Antibody Fv design against a bacterial DUF2007 domain-containing protein

The target is a DUF2007 domain-containing protein from Bacteria, possibly shown here as one domain of a longer chain.

Target sequence: MKELFRSNDPVRMSAATSLLEAEGIVTFQMDQHMSVLEGSIGVLPARLMVADRDEFAARAILRDTGLDD

Starting design, an antibody Fv with heavy and light chains, each numbered sequentially: VH: EVQLVESGGDLVKPGGSLKLSCAASGFTINEYWMSWVRQTPDKRLEWVATILRGSGTIYYPDTVKGRFTISRDNAKNTLYLQMSSLKSEDTAMYYCTRDYFDGGYYLGAFDYWGQGTSVTVSS VL: NIMMTQSPSSLAVSAGEKVTMNCKSSQSLLDKSLGKNYLAWYQQKPGQSPKLLIYWASTRDSGVPDRFTGSGSGTDFTLTISSVQTEDLAVYYCHQGYSLSGHTFGGGTKLEIK

Backbone model:
């Protein structure tokens, strides 16, 4: 599995997921598990993941739509 | 053997329309990203359109956006370029090209080119 | 758009000589996550369609002789022919596929054999 980006923006996550899946690229959203350090807790960004074989095509597609950030 | 054969090039007047075809053999076109690239009379190469596998996403440069439409017929294994509102600057040899994927890796390159079909836009 | 500039525009050499030609892009072509430069080289012989020589800046396409070497990274790229053969008479184009909505080509380098 390869991480394309992390984001708290559900619009960005949905747009990227829809775009990649329209091209037959399966995506996975993975929440970061909480690490409790010093009593500080915030909303951790989700990770958008793809299979290793799909990383090159996925990054190329996202780059052009401005979703790769 | 991979082969790409373009057809449909012609002499047309400005403002006219033309539909180019590219018959593919030796591979299945909906498994690849397919493109059109043109070569102008001064020998410059210009990318014109790309259709991604699965027909989900299409890209055009601003120079042709709104005037050209790339499409494909998977049953005929054929790529098309519908051109409208043609201008003198659209005069070129039009090549059908394949974006190569090696084991699913995007290469950023066109690994096969057809022989081209000539389009002349002149009054 | 990413501008691609090739130099020289033309050159002539004798068979067996080494040739170097350059391609510069107005932006980096390196995908840092993948470690790949999306720069390709094509050969177009007289009366023929372009043929892919090199992709990812330095990887030869299948069947391309090893006298053709691509190098460089970021914005500066080089095609080298270590011992020019008479059949290498062609125009050579660089191309960036970094941007799917903005593929661009260099103006070409014409190689002539004396």
């Amino acid at each position: 599995m390869k991480e394309l980006f992390r984001s708290n923006d559900p619009v960005r996550m949905s747009a990227a997921t829809s775009l990649l899946e329209a091209e037959g690229i399966v995506t996975f959203q993975m929440d970061q598990h909480m690490s409790v350090l010093e009593g500080s807790i915030g909303v951790l960004p989700a990770r958008l993941m793809v299979a290793d074989r799909d990383e090159f095509a996925a990054r190329a597609i996202l780059r052009d739509t401005g979703l790769d950030d | 053997e991979v082969q790409l054969v373009e057809s449909g090039g012609d002499l047309v007047k400005p403002g006219g329309s033309l539909k180019l075809s590219c018959a593919a053999s030796g591979f299945t076109i909906n498994e690849y990203w397919m493109s059109w690239v043109r070569q102008t009379p001064d020998k410059r190469l210009e990318w014109v359109a790309t259709i991604l596998r699965g027909s989900g996403t299409i890209y055009y440069p601003d120079t042709v956006k709104g005037r050209f439409t790339i499409s494909r017929d998977n049953a005929k294994n054929t790529l098309y370029l519908q051109m409208s509102s043609l201008k003198s600057e659209d005069t070129a040899m039009y090549y059908c090209t394949r974006d190569y994927f090696d084991g699913g890796y995007y290469l950023g390159a066109f690994d096969y080119w057809g022989q081209g079909t000539s389009v002349t836009v002149s009054s | 758009n990413i501008m691609m500039t090739q130099s020289p525009s033309s050159l002539a050499v004798s068979a067996g000589e080494k040739v170097t030609m350059n391609c510069k892009s107005s932006q980096s072509l390196l995908d840092k996550s993948l470690g790949k430069n999306y720069l390709a080289w094509y050969q177009q012989k007289p009366g023929q369609s372009p043929k892919l020589l090199i992709y990812w800046a330095s990887t030869r396409d299948s069947g391309v002789p090893d006298r053709f070497t691509g190098s460089g990274s970021g914005t500066d790229f080089t095609l080298t022919i270590s011992s020019v053969q008479t059949e290498d008479l062609a125009v050579y184009y660089c191309h960036q596929g970094y941007s799917l909505s903005g593929h661009t080509f260099g103006g070409g380098t014409k190689l002539e054999i004396k």

Every structure and every binding outcome on this page is computed from predicted complexes; none has been measured.

The first mutant carries light p.Ser33Glu, in CDR-L1. In the starting design, Ser33 packs against the target's Arg59. Predicted affinity for the target after p.Ser33Glu: improved, so Glu33 enters the working design. It still packs against Arg59, and the side chain of heavy Arg53 gains a hydrogen bond to the backbone of the target's Glu23. A likely reason is charge: an acid now sits beside a basic target residue.

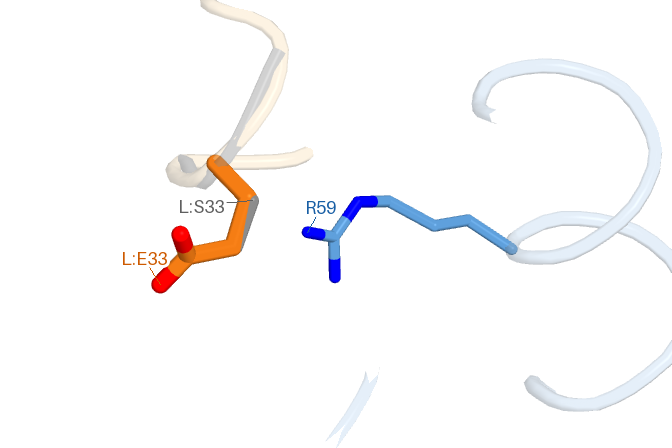
Light p.Ser33Glu beside the target's Arg59, with the old side chain in gray, the new one in orange and the target in blue. These views use one predicted model apiece and draw its polar contacts as dashes; a bond that most other predictions lack is treated as absent in the text.

The next mutant pairs heavy p.Leu52Met, in CDR-H2, with light p.Glu33Gln. Leu52 packs on the target's Glu23 and Ile61, and Glu33 on its Arg59. With both replacements in place, the binder is predicted to underperform the working design by a wide margin, and the pair is dropped. The modelled pose is too uncertain to read new contacts from. Gln33 gives up the negative charge facing Arg59, which may contribute, but the two effects can't be separated.

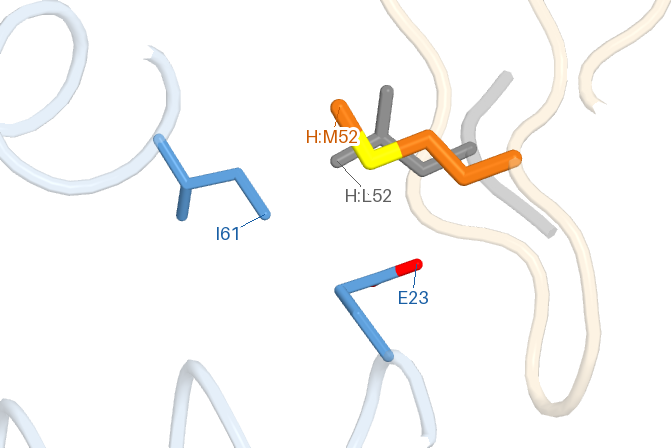
Heavy p.Leu52Met, with the target's Glu23 and Ile61.

Heavy p.Tyr100Phe removes a single hydroxyl in CDR-H3, from a tyrosine that packs on the target's Ala57. Modelling p.Tyr100Phe suggests much poorer binding to the target, so Tyr100 stays. Phe100 keeps no lasting contact with the target, and the bond from heavy Arg53 to the Glu23 backbone disappears, while light Leu100 now packs on the target's Asp64. Since the aromatic ring is retained, the hydroxyl seems to matter here, though the contacts don't show how.

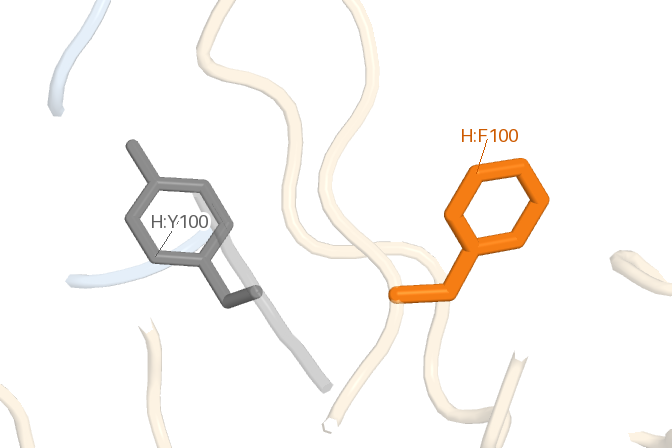
Heavy p.Tyr100Phe, with the old binder laid onto the new pose and no target residue close enough to be drawn.

Light p.Leu34Ile swaps one aliphatic side chain for another in CDR-L1. Leu34 packs on the target's Glu55, Phe56 and Arg59. As a result of p.Leu34Ile, predicted affinity decreases, and leucine is retained. Ile34 touches the same three residues, but light Ser99 loses its hydrogen bond to the target's Asp64, even as light Leu100 begins to pack there. The two side chains are equally greasy, so the difference probably lies in shape.

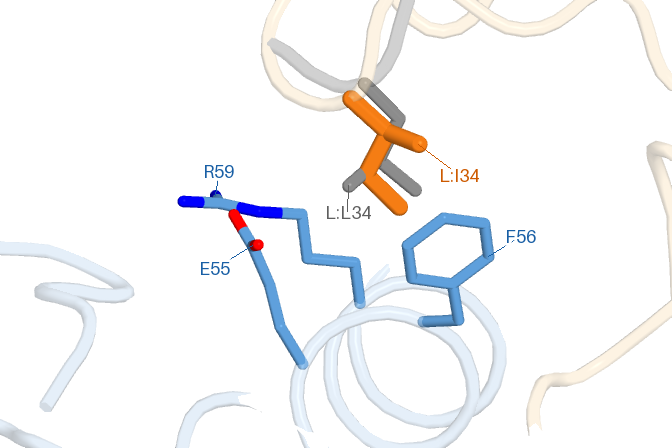
Light p.Leu34Ile, with the target's Glu55, Phe56 and Arg59.

Heavy p.Ser55Ala, in CDR-H2, is combined with light p.Asp31Gln, in CDR-L1. Ser55 bonds to the backbone of the target's Ala22 through both its own backbone and its side chain; Asp31 forms a salt bridge with the target's Arg63. Predicted affinity after the two replacements: strongly reduced, and neither is kept. No reliable contacts can be read for either new residue. Alanine can't make the side-chain hydrogen bond and glutamine has no charge for a salt bridge, so either loss could contribute.

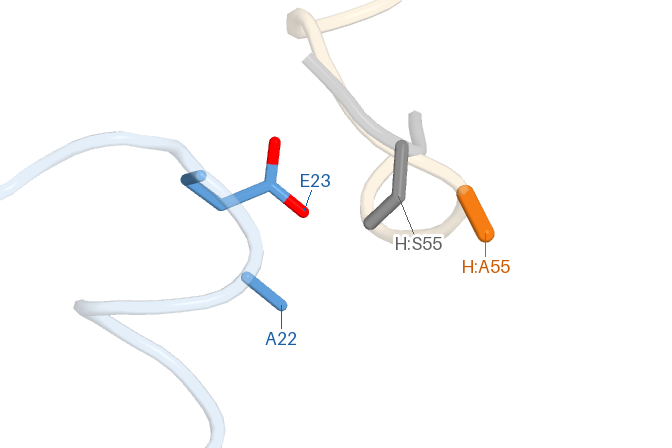
Heavy p.Ser55Ala, with the target's Ala22 and Glu23.

Heavy p.Tyr106Asn changes a CDR-H3 tyrosine that packs on the target's Phe56 and Ala60. With p.Tyr106Asn in place, the binder is expected to fall far behind the working design, which keeps its tyrosine. The prediction doesn't settle on a trustworthy pose for Asn106. A small polar side chain is probably a poor substitute for an aromatic ring against these nonpolar residues.

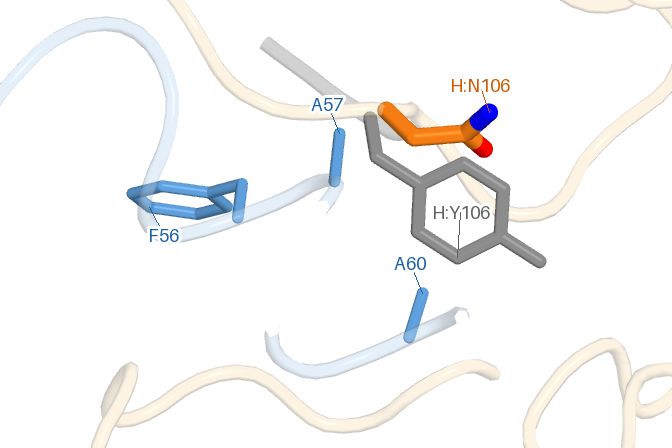
Heavy p.Tyr106Asn laid onto the earlier design's pose, with the target's Phe56, Ala57 and Ala60.

Heavy p.Tyr59Met sits in CDR-H2, where Tyr59 makes only marginal contact with the target's Ile61. The prediction for p.Tyr59Met is much poorer binding to the target, and the replacement is discarded. Where Met59 ends up is unclear. So slight an original contact doesn't explain so large a drop.

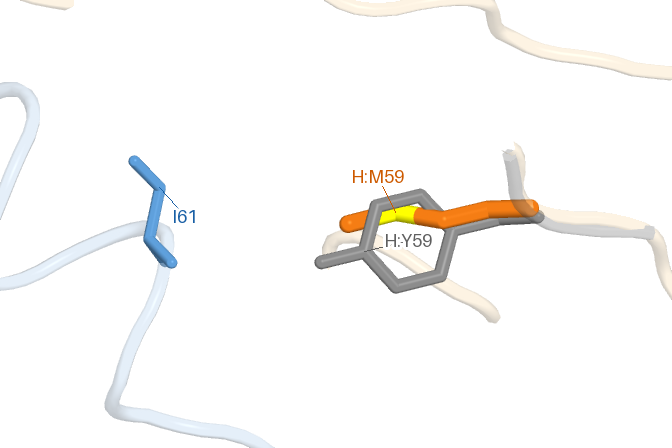
Heavy p.Tyr59Met laid onto the earlier design's pose, with the target's Ile61.

The next mutant joins heavy p.Gly56Pro, in CDR-H2, to light p.Asp31Leu. Gly56 lies at the edge of contact with the target's Glu23, while Asp31 holds its salt bridge with Arg63. As a result of the pair, predicted affinity decreases sharply, and the working design is unchanged. Neither new residue has a dependable modelled position. Leucine can't replace the charge of Asp31, a plausible part of the loss, but the proline may be equally to blame.

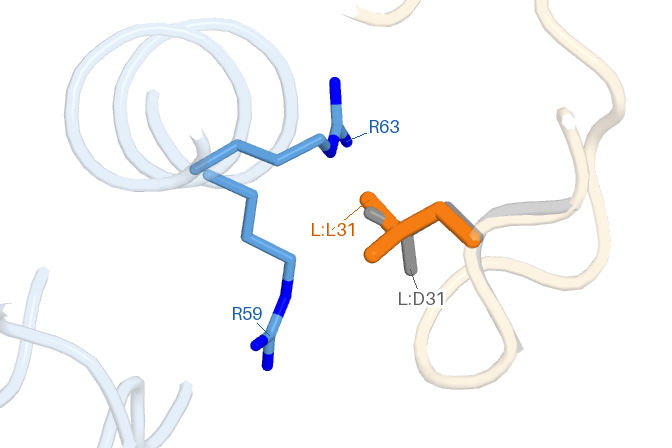
Light p.Asp31Leu laid onto the earlier design's pose, with the target's Arg59 and Arg63.

Heavy p.Trp33Met, in CDR-H1, comes with heavy p.Ile58Ala, in CDR-H2. Trp33 packs on the target's Ala57, Ala60 and Ile61; Ile58 has no lasting contact with the target. Predicted affinity after both replacements: heavily reduced, so both original residues remain. The new contacts can't be read with confidence. Losing the broad tryptophan ring is the likelier cause, judging by the contacts, but the pair doesn't prove it.

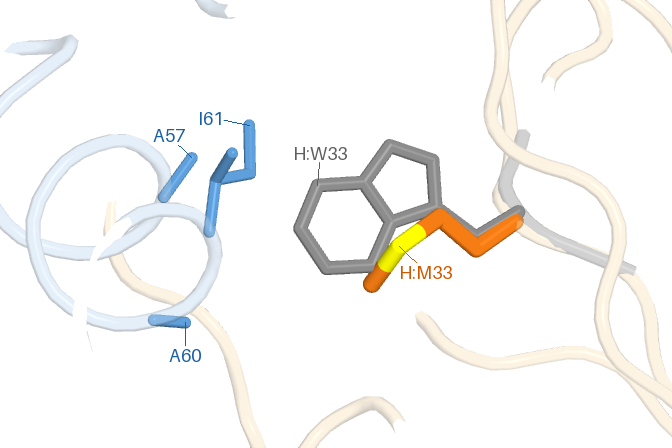
Heavy p.Trp33Met laid onto the earlier design's pose, with the target's Ala57, Ala60 and Ile61.

Heavy p.Tyr105Phe, in CDR-H3, is tried together with light p.Leu34Ile. Tyr105 packs on the target's Phe56, and Leu34 on Glu55, Phe56 and Arg59. With the pair in place, the binder is predicted to underperform the working design, and neither replacement is carried forward. Both new residues keep the old contacts, and heavy Tyr106 also packs on the target's Ala57. Since p.Leu34Ile also lowers the prediction alone, this result says little about Phe105.

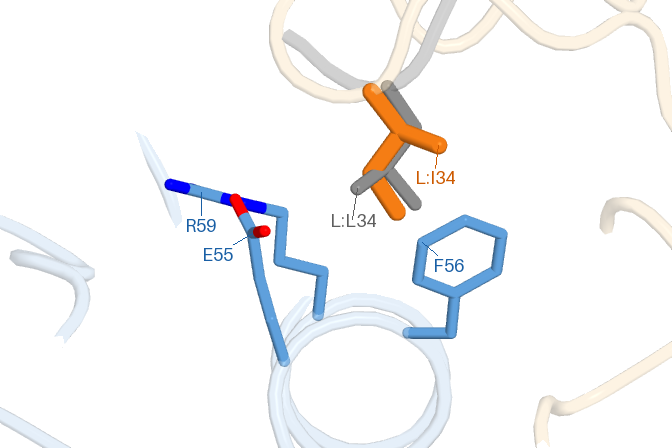
Light p.Leu34Ile in the paired mutant, with the target's Glu55, Phe56 and Arg59.

Heavy p.Tyr59Ile returns to the CDR-H2 tyrosine at the fringe of the target's Ile61. Modelling p.Tyr59Ile suggests far poorer binding to the target, and Tyr59 stays. No firm pose emerges for Ile59. Like methionine, isoleucine is greasy but lacks the aromatic ring and hydroxyl; one or both may be needed, though direct contacts don't show why.

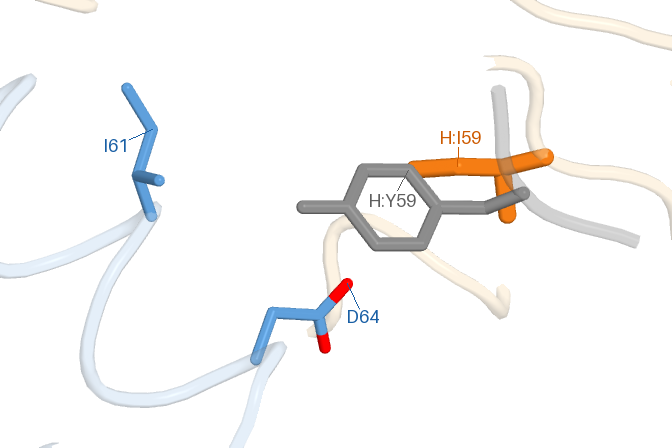
Heavy p.Tyr59Ile, with the target's Ile61 and Asp64.

Heavy p.Tyr100Val, in CDR-H3, is paired with light p.Ser101Arg, in CDR-L3. Tyr100 packs on the target's Ala57, and Ser101 hydrogen-bonds to its Asp64 through both backbone and side chain. As a result of the two replacements, predicted affinity drops steeply, and they are set aside. Neither new residue can be placed reliably. Arginine's charge should suit Asp64, so its bulk is a more plausible problem than its charge, but the valine may account for the loss.

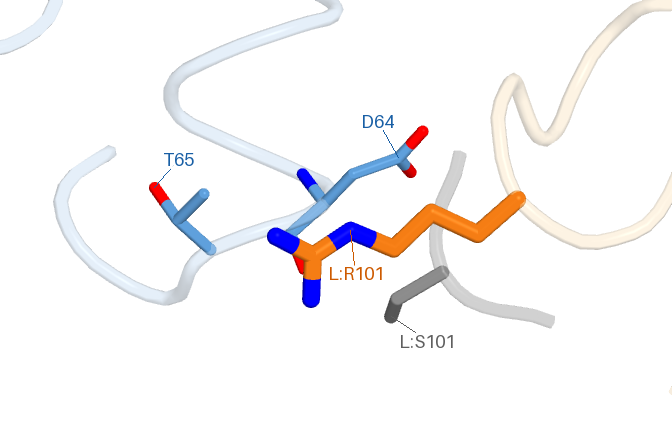
Light p.Ser101Arg, with the target's Asp64 and Thr65.

Heavy p.Ser55Tyr, in CDR-H2, is joined by light p.Gly102His, in CDR-L3. Ser55 makes its backbone and side-chain bonds to the Ala22 backbone; Gly102 has no steady target contact. Predicted affinity after this pair: greatly reduced, and serine and glycine are kept. Tyr55 retains the backbone-to-backbone bond and packs on Ala22, but the side-chain bond is gone. His102 still makes no lasting contact. Elsewhere, heavy Arg53 loses its bond to Glu23, light Trp56 its packing on Phe56, and light Ser99 its bond to Asp64. The bulk of tyrosine may disturb the fit, though histidine can't be excluded.

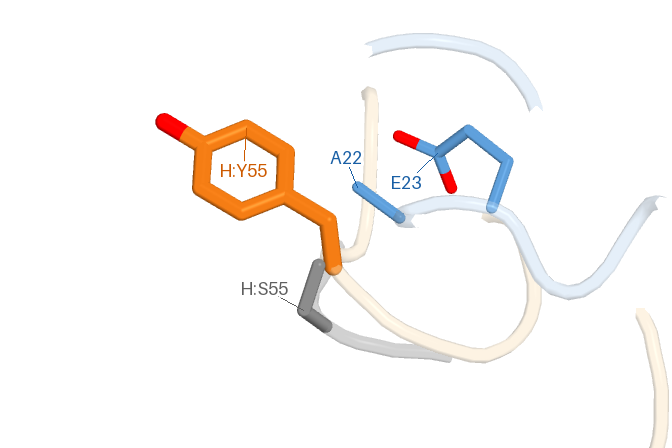
Heavy p.Ser55Tyr, with the target's Ala22 and Glu23.

Light p.Gly97Asp and light p.Ser101Lys both fall in CDR-L3. Gly97 has no steady contact with the target, while Ser101 holds its two hydrogen bonds to Asp64. With both in place, the binder is predicted to trail the working design badly, which therefore stands. The new side chains have no confidently modelled contacts. Lysine, like arginine, carries a charge that should suit Asp64, so size is again a possible obstacle, but Asp97 may share the blame.

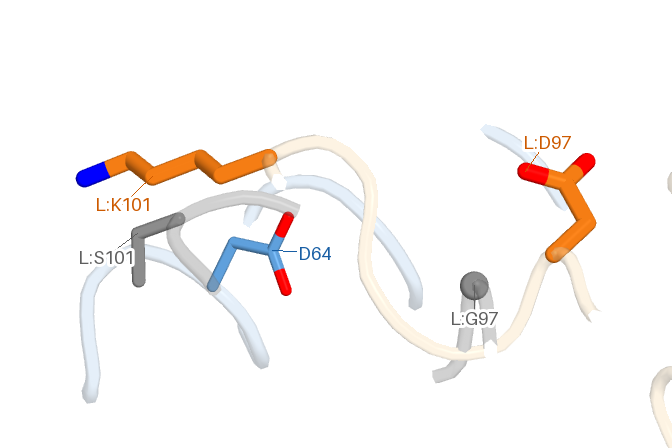
Light p.Gly97Asp and p.Ser101Lys, with the target's Asp64.

Heavy p.Gly54Asn, in CDR-H2, is combined with heavy p.Tyr105Ile, in CDR-H3. Gly54 just grazes the target's Ala22 and Glu23, and Tyr105 packs on its Phe56. The prediction for the pair is better binding to the target, and both replacements join Glu33 in the working design. Asn54 packs on Glu23 and its side chain bonds to the Glu23 backbone; Ile105 still packs on Phe56. Heavy Trp33 now bonds to and packs on Glu23, and heavy Arg53 forms a salt bridge with it. In exchange, the earlier Arg53 bond to the Glu23 backbone, the Ser55 side-chain bond to Ala22 and the Thr57 backbone bond to Glu23 are lost. The added polar contacts around Glu23 probably help, but the gain can't be divided between the two replacements.

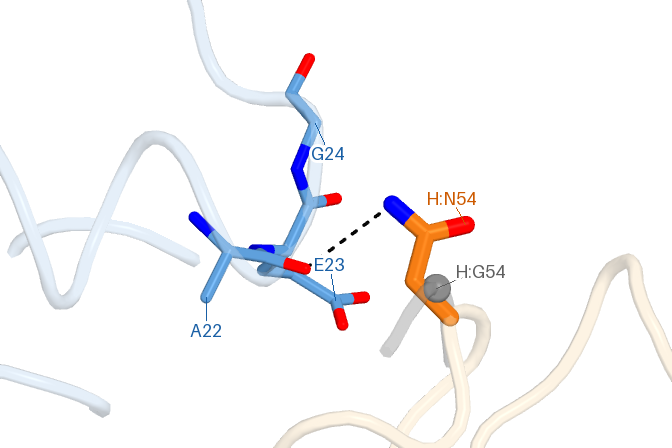
Heavy p.Gly54Asn, with the target's Ala22, Glu23 and Gly24.

Against this updated design, heavy p.Tyr106Trp is paired with light p.Leu34Phe. Tyr106 packs on the target's Phe56 and Ala60; Leu34 packs on Glu55, Phe56 and Arg59. As a result of the pair, predicted affinity falls sharply, and neither is adopted. The contacts of both new rings are unresolved. Each replacement is larger than the original, so crowding is a reasonable suspicion, with no way to tell which one matters more.

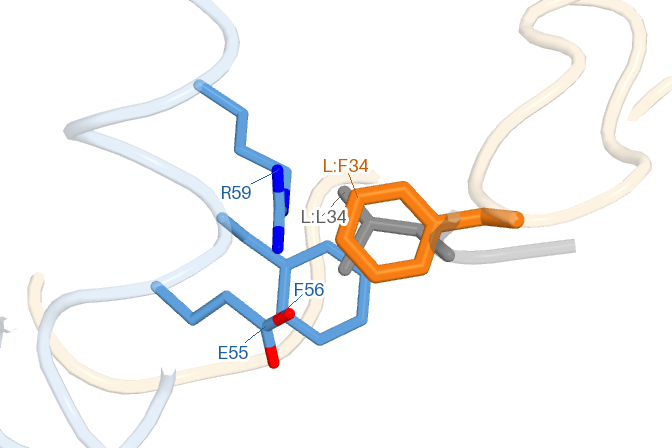
Light p.Leu34Phe, with the target's Glu55, Phe56 and Arg59.

Light p.Tyr98Arg changes a CDR-L3 tyrosine that packs on the target's Arg63 and also bonds to it through its backbone. Predicted affinity for the target after p.Tyr98Arg: far lower, so Tyr98 stays. Arg98 keeps both the packing and the backbone bond, but it brings a positive charge close to Arg63, and light Ser101 loses its side-chain bond to Asp64. Repulsion between like charges is the likely reason.

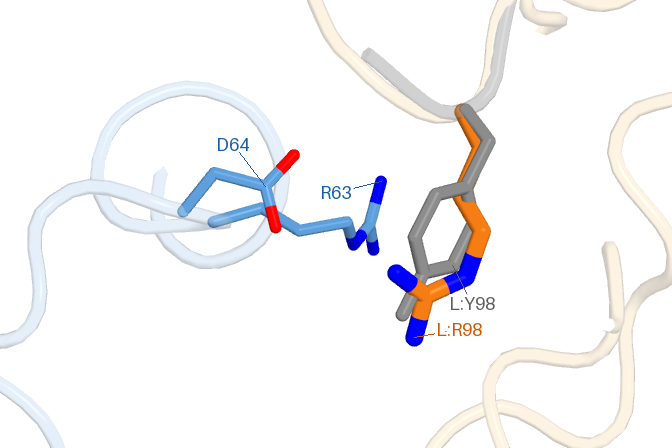
Light p.Tyr98Arg, with the target's Arg63 and Asp64.

Light p.Tyr38Gly removes a whole side chain in CDR-L1, where Tyr38 packs on the target's Arg63. With p.Tyr38Gly in place, the binder is expected to do much worse than the working design, and the tyrosine is retained. Gly38 has no well-defined modelled contacts. With no side chain, glycine can't supply the packing surface that tyrosine offers Arg63.

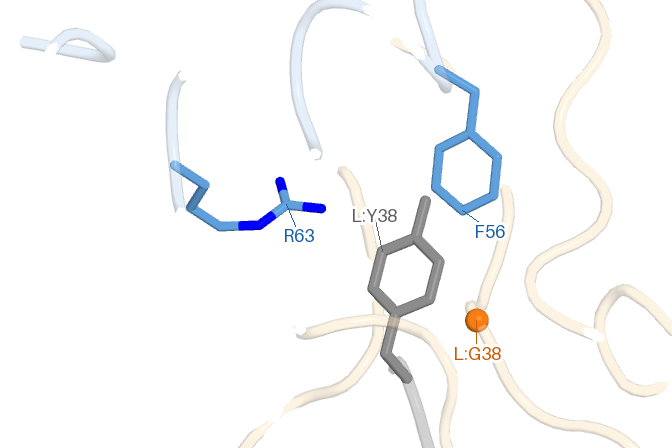
Light p.Tyr38Gly, with the target's Phe56 and Arg63.

The overall best design is therefore the one carrying light p.Ser33Glu, heavy p.Gly54Asn and heavy p.Tyr105Ile. It is predicted to bind far better than the starting design, with moderate confidence in its modelled interface.

Final design, heavy and light chains: VH: EVQLVESGGDLVKPGGSLKLSCAASGFTINEYWMSWVRQTPDKRLEWVATILRNSGTIYYPDTVKGRFTISRDNAKNTLYLQMSSLKSEDTAMYYCTRDYFDGGIYLGAFDYWGQGTSVTVSS VL: NIMMTQSPSSLAVSAGEKVTMNCKSSQSLLDKELGKNYLAWYQQKPGQSPKLLIYWASTRDSGVPDRFTGSGSGTDFTLTISSVQTEDLAVYYCHQGYSLSGHTFGGGTKLEIK

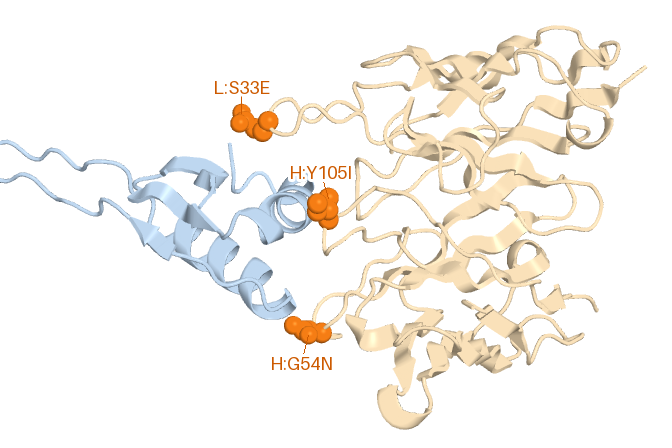
The whole final complex, with the target in pale blue, the binder in pale orange and the side chains that differ from the start as orange spheres.

Taken together, the predictions favor a binder that matches the target's charges at the rim and packs closely on its nonpolar helix surface. Around the target's Arg59 and Arg63, they favor an acid at light 33 and tyrosines at light 38 and 98, and they count against a positive charge at light 98. Keeping Asp at light 31 is sensible for its salt bridge, though its replacements were only tested in pairs. At the target's Glu23, polar or basic heavy-chain side chains such as Asn54 and Arg53 look useful, with Asn54's share of the gain unproven. Against Phe56, Ala57, Ala60 and Ile61, the favored surface is greasy and aromatic: Tyr100 and Tyr106 on the heavy chain, Leu34 on the light chain and, less certainly, heavy Trp33 and Leu52. Heavy 105 accepts isoleucine in the best design. Heavy Tyr59 is also best left alone, although its contacts don't explain why. Small residues at heavy 55 and light 101 suit the hydrogen bonds to Ala22 and Asp64, and bulky replacements there are best avoided, with the caution that each was tested alongside another change.